# Mutating a minibinder against a Polaromonas DUF1566 protein

The target was the DUF1566 domain-containing protein from Polaromonas sp. CF318.

Target sequence: MTAPAYNFNGRWGEYDQNVIGAQSRTDGVANTIAMAEAGSEIALKVLHLDFDGLKDLFIPSQTQLQHAYAVAPECFEKTGWYWSSTQGSRYNAFVQHFEYGCSDWLLKASEFRVRAFRAIPL

Starting minibinder: MSEEEKVFHELLSFINKNLEKLFDYLEIPEGSSAKIKEKYEDGVLSLTVDKIKDPDGEELYPMIYAKAKKKENGEYDVEKYYEPLYKKR

Structure prediction before any mutation:
Amino acid sequence: MTAPAYNFNGRWGEYDQNVIGAQSRTDGVANTIAMAEAGSEIALKVLHLDFDGLKDLFIPSQTQLQHAYAVAPECFEKTGWYWSSTQGSRYNAFVQHFEYGCSDWLLKASEFRVRAFRAIPL
Amino acid sequence: MSEEEKVFHELLSFINKNLEKLFDYLEIPEGSSAKIKEKYEDGVLSLTVDKIKDPDGEELYPMIYAKAKKKENGEYDVEKYYEPLYKKR
């Protein structure tokens, strides 16, 4: 898991803008690249992070986020929502709230927490 | 799914559905963001749209909230409210 410095808040993207290529439930790297190509500020920020050579950061997909919580729950805030890189439609993307164990597809212009991941096999 | 999780989903669904309506109906500008606040205080769970901020820094304060309070009998009292405020000049 990454250090707290990889956490920030932002909106996923524009309301009513379909981001072609950001639909994978499992490949957060591919999703993040597609988001950045479409101008997503959170994706651009994550892809430009460089902590002493750590350059392979991405926004977790739906399943990557859920798996990371299952194996290292102490690394996540219980309150608030975390963005995934998985788009559901031109209007919404997948988010996870850990305290209530709920997930949903919420408006992409909403500001939620982003936790950057490194591309390291489990 | 626990009863608490179901109630949380109900509140969130109401908030998000009406926020989407606001963005669609009022043609909120590109670059705009919305903030949703979560609060748990005195046994009341509240979800509230705090504001919508456009890229020029102008703010719209819609009245969208949903609250749930667990009663002594274990059932939940749910209050939902939506009243958009149009800010376009």

All structures and binding effects described here were computed, and none was measured.

## H9G and E38V

With H9G and E38V together, predicted affinity fell far below that of the running best, at this point the starting design. Binder His9, in the first helix, had rested against target Cys102. Binder Glu38, in the first strand, had lain against target Trp81 and His97 and hydrogen-bonded to His97 and the Gly80 backbone, although it sat near the like charge of Glu99.

The variant could not be placed reliably on the target. Valine cannot make those side-chain hydrogen bonds, and glycine tends to destabilize a helix, so either mutation could have been responsible.

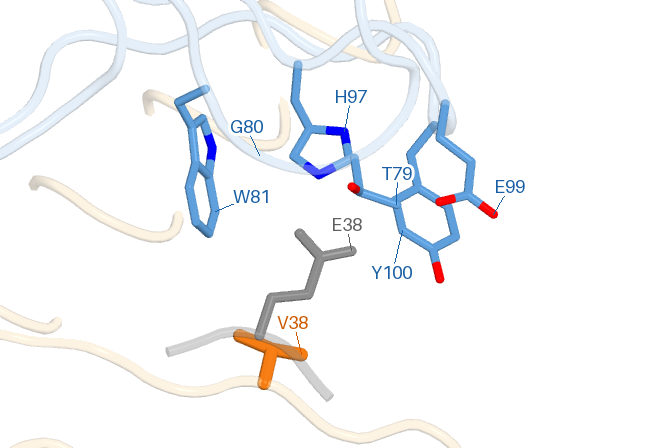
E38V laid onto the earlier design's pose near target Gly80, Trp81, His97 and Glu99, with the old side chain gray, the new one orange and target residues blue. Only one of the repeated predictions is pictured each time, with dashes for its possible hydrogen bonds; the text goes by what most predictions agree on, which may be fewer bonds.

## A34Y

A34Y made the design a much poorer predicted binder than the running best. Binder Ala34, in the first strand, had formed backbone-to-backbone hydrogen bonds with target Ala109 and Glu111, and the tyrosine variant had no dependable binding mode. Tyrosine has the same backbone groups, so I suspect that its ring did not fit where the two chains drew close.

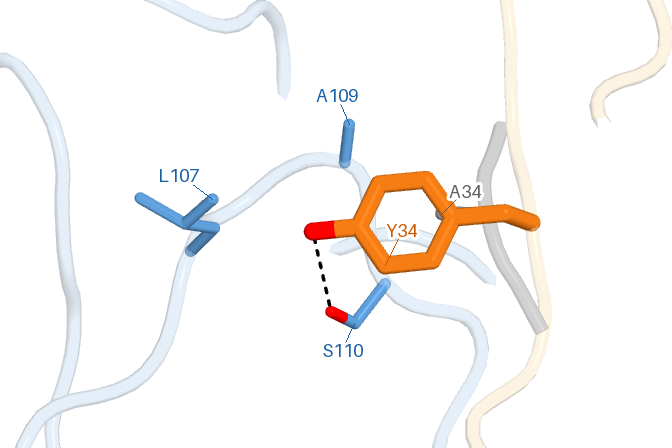
A34Y beside target Leu107, Ala109 and Ser110.

## F23R

The computed verdict on F23R was strongly detrimental. Binder Phe23, late in the first helix, had covered a largely nonpolar patch formed by target Tyr15, Leu107 and Ala109. Arginine replaced a flat, greasy ring with a flexible, charged chain that is costly to bury. That mismatch may explain why no convincing complex emerged.

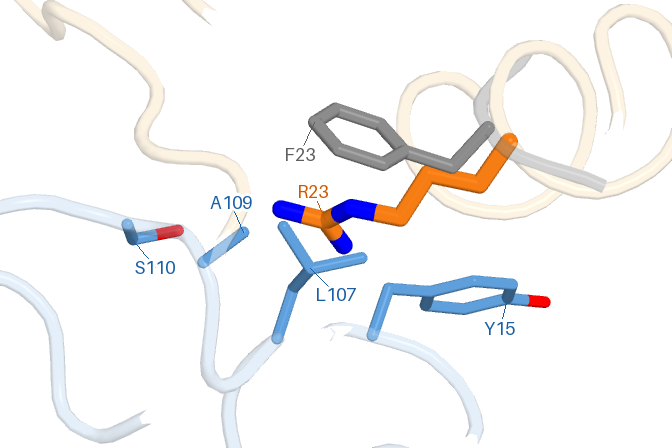
F23R laid onto the earlier design's pose, near target Tyr15, Leu107 and Ala109.

## N16V and E20V

Once N16V and E20V were introduced, the modelled interaction weakened sharply. In the first helix, binder Asn16 had touched target Leu106 and hydrogen-bonded to the Leu107 backbone, while binder Glu20 had leaned on Leu107.

The variant's position on the target was uncertain. Valine might look attractive beside leucines, but it cannot replace that hydrogen bond, and its branching close to the backbone suits helices poorly. The separate effects of the two mutations could not be told apart.

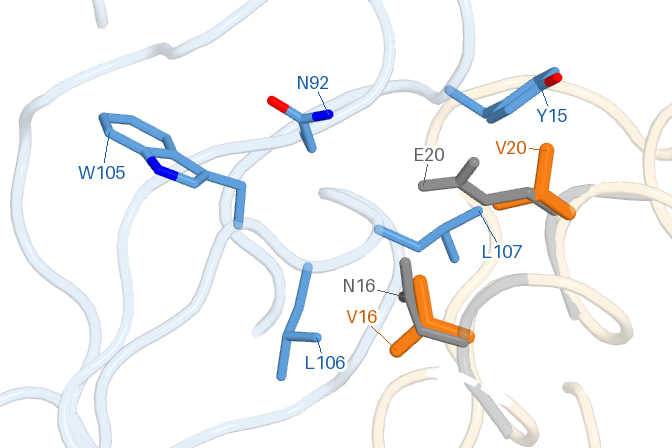
N16V and E20V laid onto the earlier design's pose, near target Trp105, Leu106 and Leu107.

## E4A and F23L

Predictions placed the E4A and F23L variant far below the running best. Binder Glu4, near the start of the first helix, had lain against target Tyr100, and binder Phe23 against Tyr15, Leu107 and Ala109. No trustworthy arrangement was found after both were shortened. Leucine kept position 23 hydrophobic but offered less surface than the ring, a plausible cost, though trimming Glu4 may also have mattered.

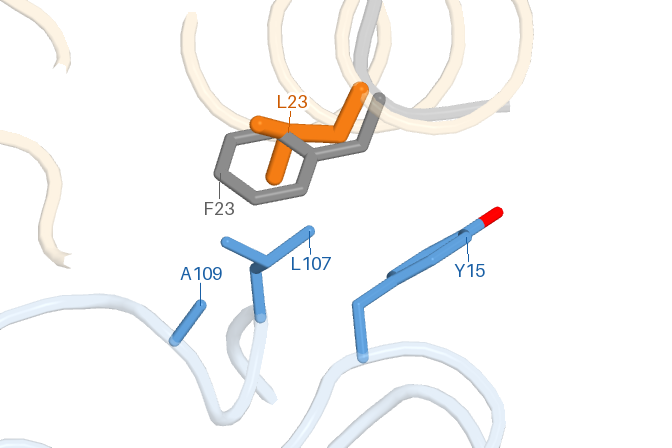
F23L laid onto the earlier design's pose, near target Tyr15, Leu107 and Ala109.

## N16M

Next came N16M, which greatly lowered predicted affinity relative to the running best. The complex became too uncertain to read new contacts from. Methionine is comfortable in a helix and could in principle pack against target Leu106, but it is longer than binder Asn16 and cannot reproduce its hydrogen bond to the Leu107 backbone. This single mutation suggested that the site needed a compact polar group.

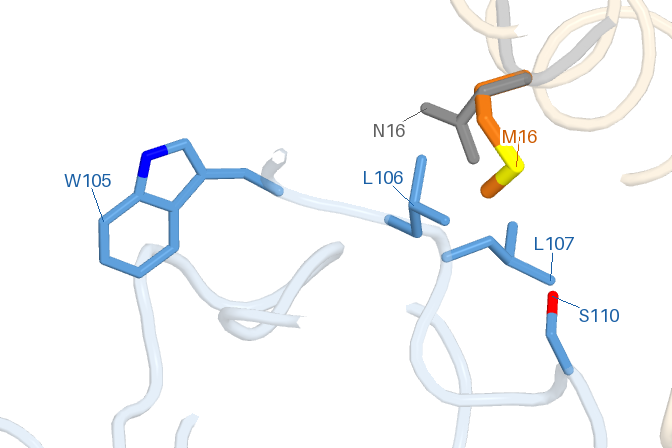
N16M laid onto the earlier design's pose, near target Trp105, Leu106 and Leu107.

## F23I

F23I produced a far weaker binder than the running best in the calculations. The fit of binder Phe23 against target Tyr15, Leu107 and Ala109 gave way to an unresolved binding mode. With no second mutation involved, this showed that being hydrophobic was not enough here. The patch probably favored the reach and flat face of the aromatic ring.

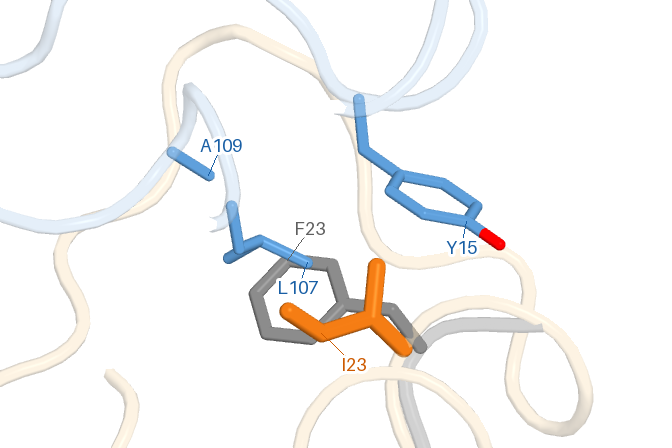
F23I laid onto the earlier design's pose, near target Tyr15, Leu107 and Ala109.

## N16D

N16D was predicted to be roughly inconsequential, and the running best stayed as it was. Like asparagine, binder Asp16 touched target Leu106 and hydrogen-bonded to the Leu107 backbone. Binder Glu20 lost its contact with Leu107, at no evident overall cost.

Aspartate has nearly the shape of asparagine, and both can accept a hydrogen bond from a backbone NH. That shared ability likely explains why it was tolerated where methionine was not.

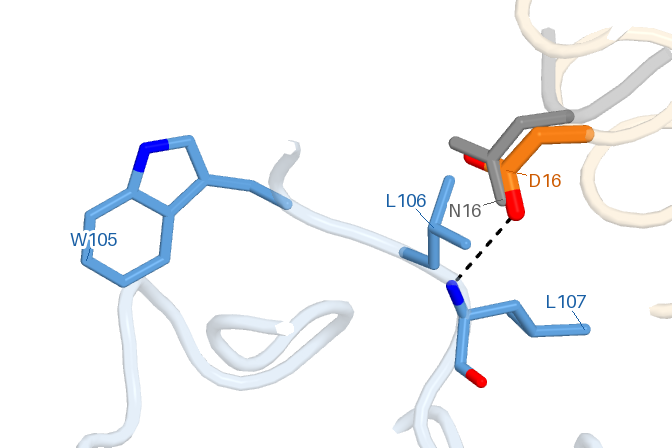
N16D beside target Trp105, Leu106 and Leu107.

## E5Q and E30P

After E5Q and E30P went in, the predicted interaction strengthened, and both were carried forward in the new running best. Binder Glu5, in the first helix, had simply rested on target Tyr100. Gln5 kept that contact, reached Cys102 and added a hydrogen bond to the Tyr100 backbone. Unlike a charged glutamate, glutamine can donate such a bond as well as accept one.

Binder loop residue 30 only grazed target Glu14, whether as glutamate or proline. Proline may have stiffened the loop, and the pair also removed negative charge from the binder. The new hydrogen bond was the most visible explanation, but neither mutation was tested alone.

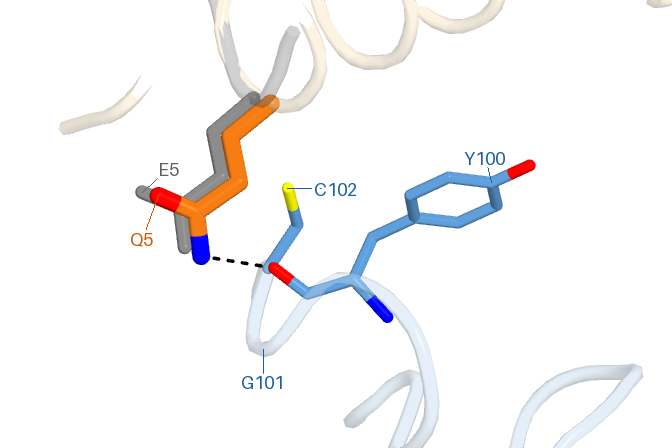
E5Q beside target Tyr100, Gly101 and Cys102.

## F8L and A34Y

The combination of F8L and A34Y ranked far below the new running best in predicted binding. Binder Phe8, in the first helix, had nestled among target Trp81, His97, Tyr100 and Cys102, while binder Ala34 had paired with the backbone of Ala109 and Glu111. The variant yielded no credible complex. A34Y alone had done the same to the starting design, so this said little about Leu8.

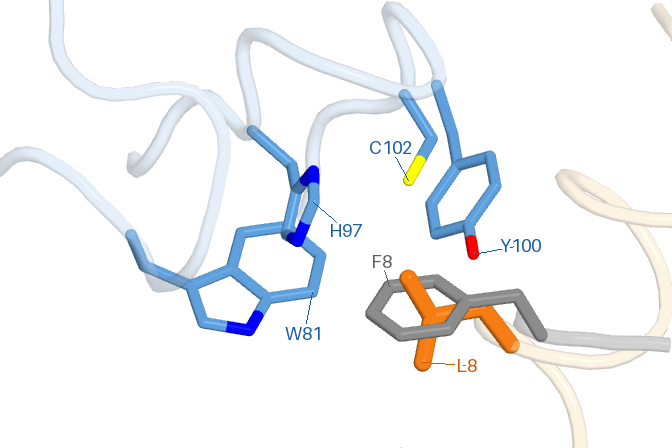
F8L among target Trp81, His97, Tyr100 and Cys102.

## F8L and E58N

With F8L paired with E58N, computed affinity dropped steeply from the running best. Binder Leu8 still met target Trp81, His97 and Cys102 but no longer reached Tyr100, and binder Ile36 lost its contacts with Trp81 and Phe112. Leucine presumably filled this aromatic-rich site less completely than phenylalanine.

Binder residue 58, in the third strand, had no persistent target contact before or after, so the contacts could not account for any part it played.

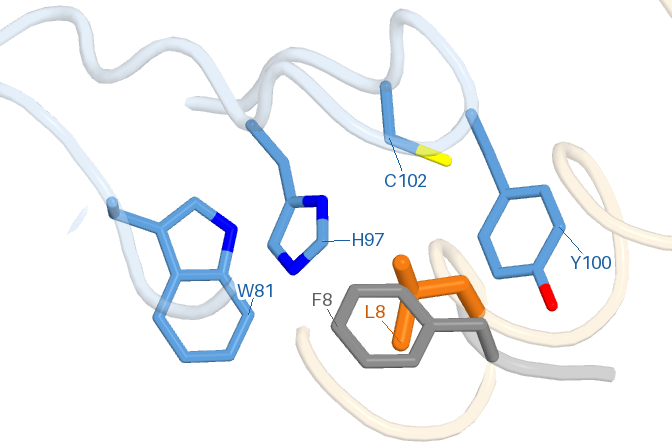
F8L with target Trp81, His97, Tyr100 and Cys102 around it.

## H9N and S32N

H9N with S32N gave a much worse predicted binder than the running best. In that design, binder His9 had hydrogen-bonded to target Asp104, and binder loop residue Ser32 had only brushed Arg11, Glu14 and Ala109.

The variant did not settle into a reliable position. The shorter asparagine at position 9 may have fallen short of Asp104, or Asn32 may have disturbed the loop leading into the first strand.

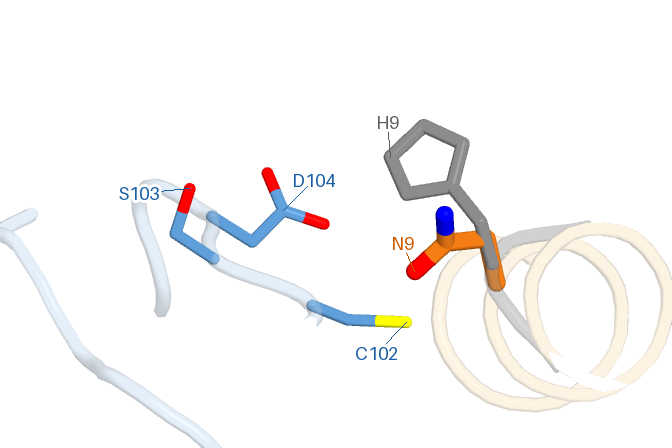
H9N near target Cys102, Ser103 and Asp104.

## F8L

On its own, F8L was judged detrimental to predicted binding, though less severely than with E58N. Binder Leu8 retained contacts with target Trp81, Tyr100 and Cys102 but lost His97. Binder Ile36 also came away from Trp81, and binder Glu38 no longer sat close to target Glu99.

Leucine had missed Tyr100 in the E58N variant and missed His97 here, which suggested that it was too small to span the site as phenylalanine did.

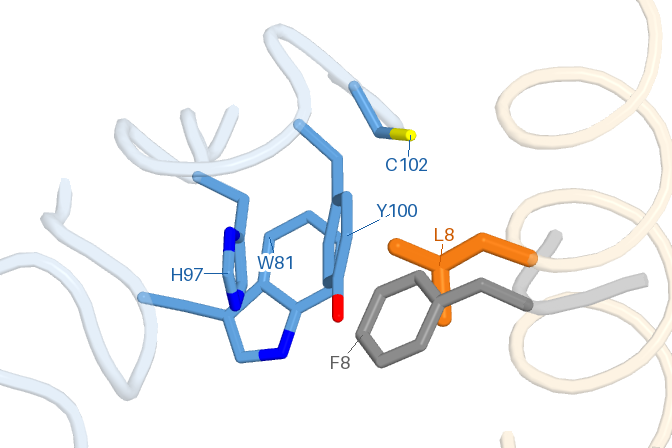
F8L next to target Trp81, His97, Tyr100 and Cys102.

## A34Y with Gln5 and Pro30 in place

When A34Y was introduced into the running best, the modelled interaction weakened drastically. The backbone pairing of binder Ala34 with target Ala109 and Glu111 again gave way to an uncertain complex. Gln5 and Pro30 did not rescue it, consistent with a local lack of room for the ring.

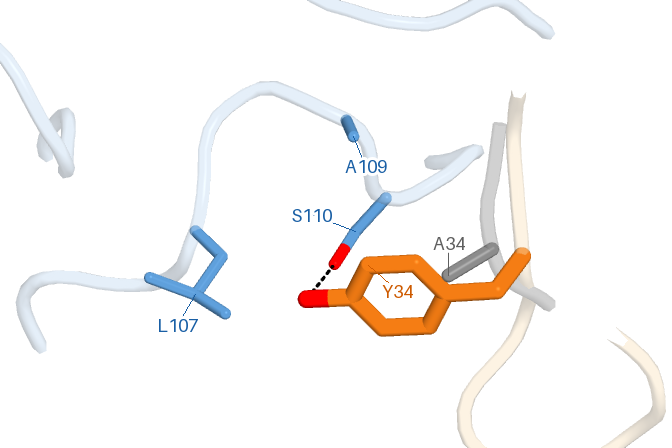
A34Y near target Leu107, Ala109 and Ser110.

## N16Y and L47F

The calculations put N16Y with L47F far beneath the running best. Binder Asn16 had touched target Leu106 and bonded to the Leu107 backbone, and binder Leu47, in the second strand, had rested on Trp81. No well-defined complex remained.

Tyrosine's hydroxyl lies too far out to stand in easily for the asparagine amide, which fit the earlier pattern at position 16. Phe47 might have added crowding, but its effect was not isolated.

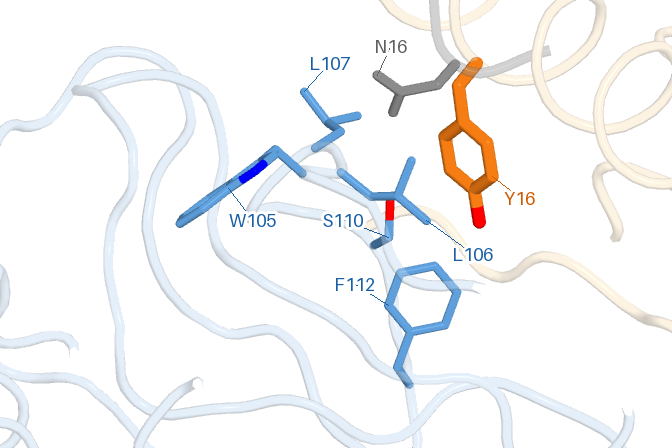
N16Y near target Trp105, Leu106, Leu107 and Phe112.

## L12A

L12A raised predicted affinity above the running best and was kept. Binder Leu12, in the middle of the first helix, had touched target Trp81, Asp104 and Leu106, whereas Ala12 touched only Trp81. Binder Ile36 lost its Trp81 contact, and binder Glu38 was no longer close to target Glu99.

The contacts did not explain the gain well, especially since the same Ile36 and Glu38 changes had accompanied F8L. Alanine favors helices, and it may have let this one sit more comfortably or spared the charged Asp104 a greasy neighbor.

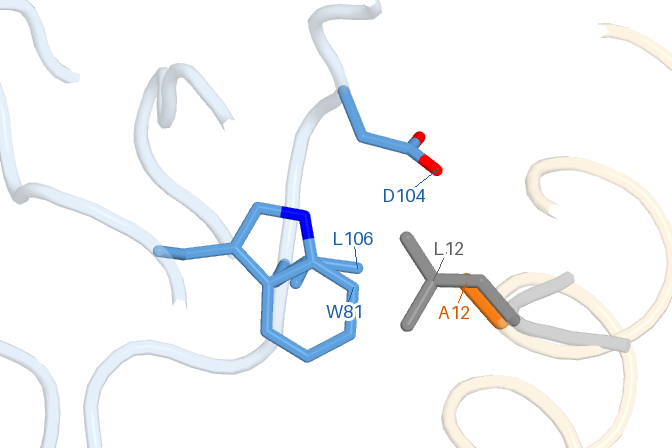
L12A beside target Trp81, Asp104 and Leu106.

## The resulting design

The best design overall carried E5Q, L12A and E30P. It was predicted to bind far better than the starting design, with a confidently modelled interface.

Final sequence: MSEEQKVFHELASFINKNLEKLFDYLEIPPGSSAKIKEKYEDGVLSLTVDKIKDPDGEELYPMIYAKAKKKENGEYDVEKYYEPLYKKR

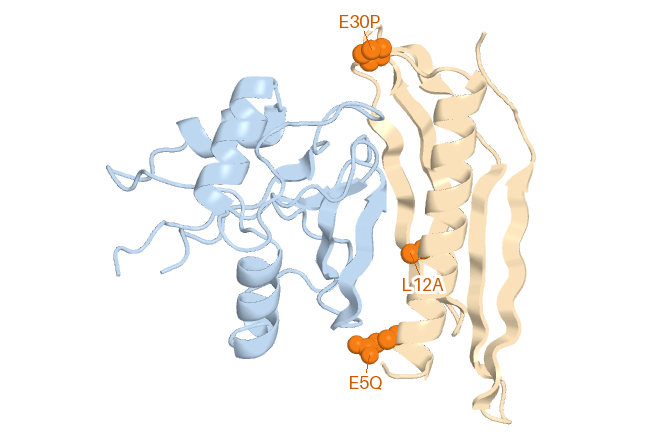
The whole final complex, with the target pale blue, the binder pale orange and side chains that differ from the start shown as orange spheres.

## What this target wants from a binder

The predictions favored a helix with an aromatic anchor toward each end: binder Phe8 among target Trp81, His97, Tyr100 and Cys102, and binder Phe23 on Tyr15, Leu107 and Ala109. Between them, they preferred alanine to leucine at position 12, and a short hydrogen-bond acceptor, asparagine or aspartate, at position 16 facing the Leu107 backbone. Beside the helix, they favored keeping binder Ala34 small where its backbone paired with target Ala109 and Glu111.

Polar contacts completed the modelled interface. Binder Gln5, favored together with Pro30, bonded to the target Tyr100 backbone. Binder His9 bonded to target Asp104, binder Asp24 to Tyr15, and binder Glu38 to His97 and the Gly80 backbone, although their individual contributions were not tested.

The predictions argued against leucine at position 8, isoleucine or arginine at 23, longer or nonpolar side chains at 16, and a bulky ring at 34. They also did not reward contact for its own sake, since position 12 did better with a smaller side chain that touched less of the target.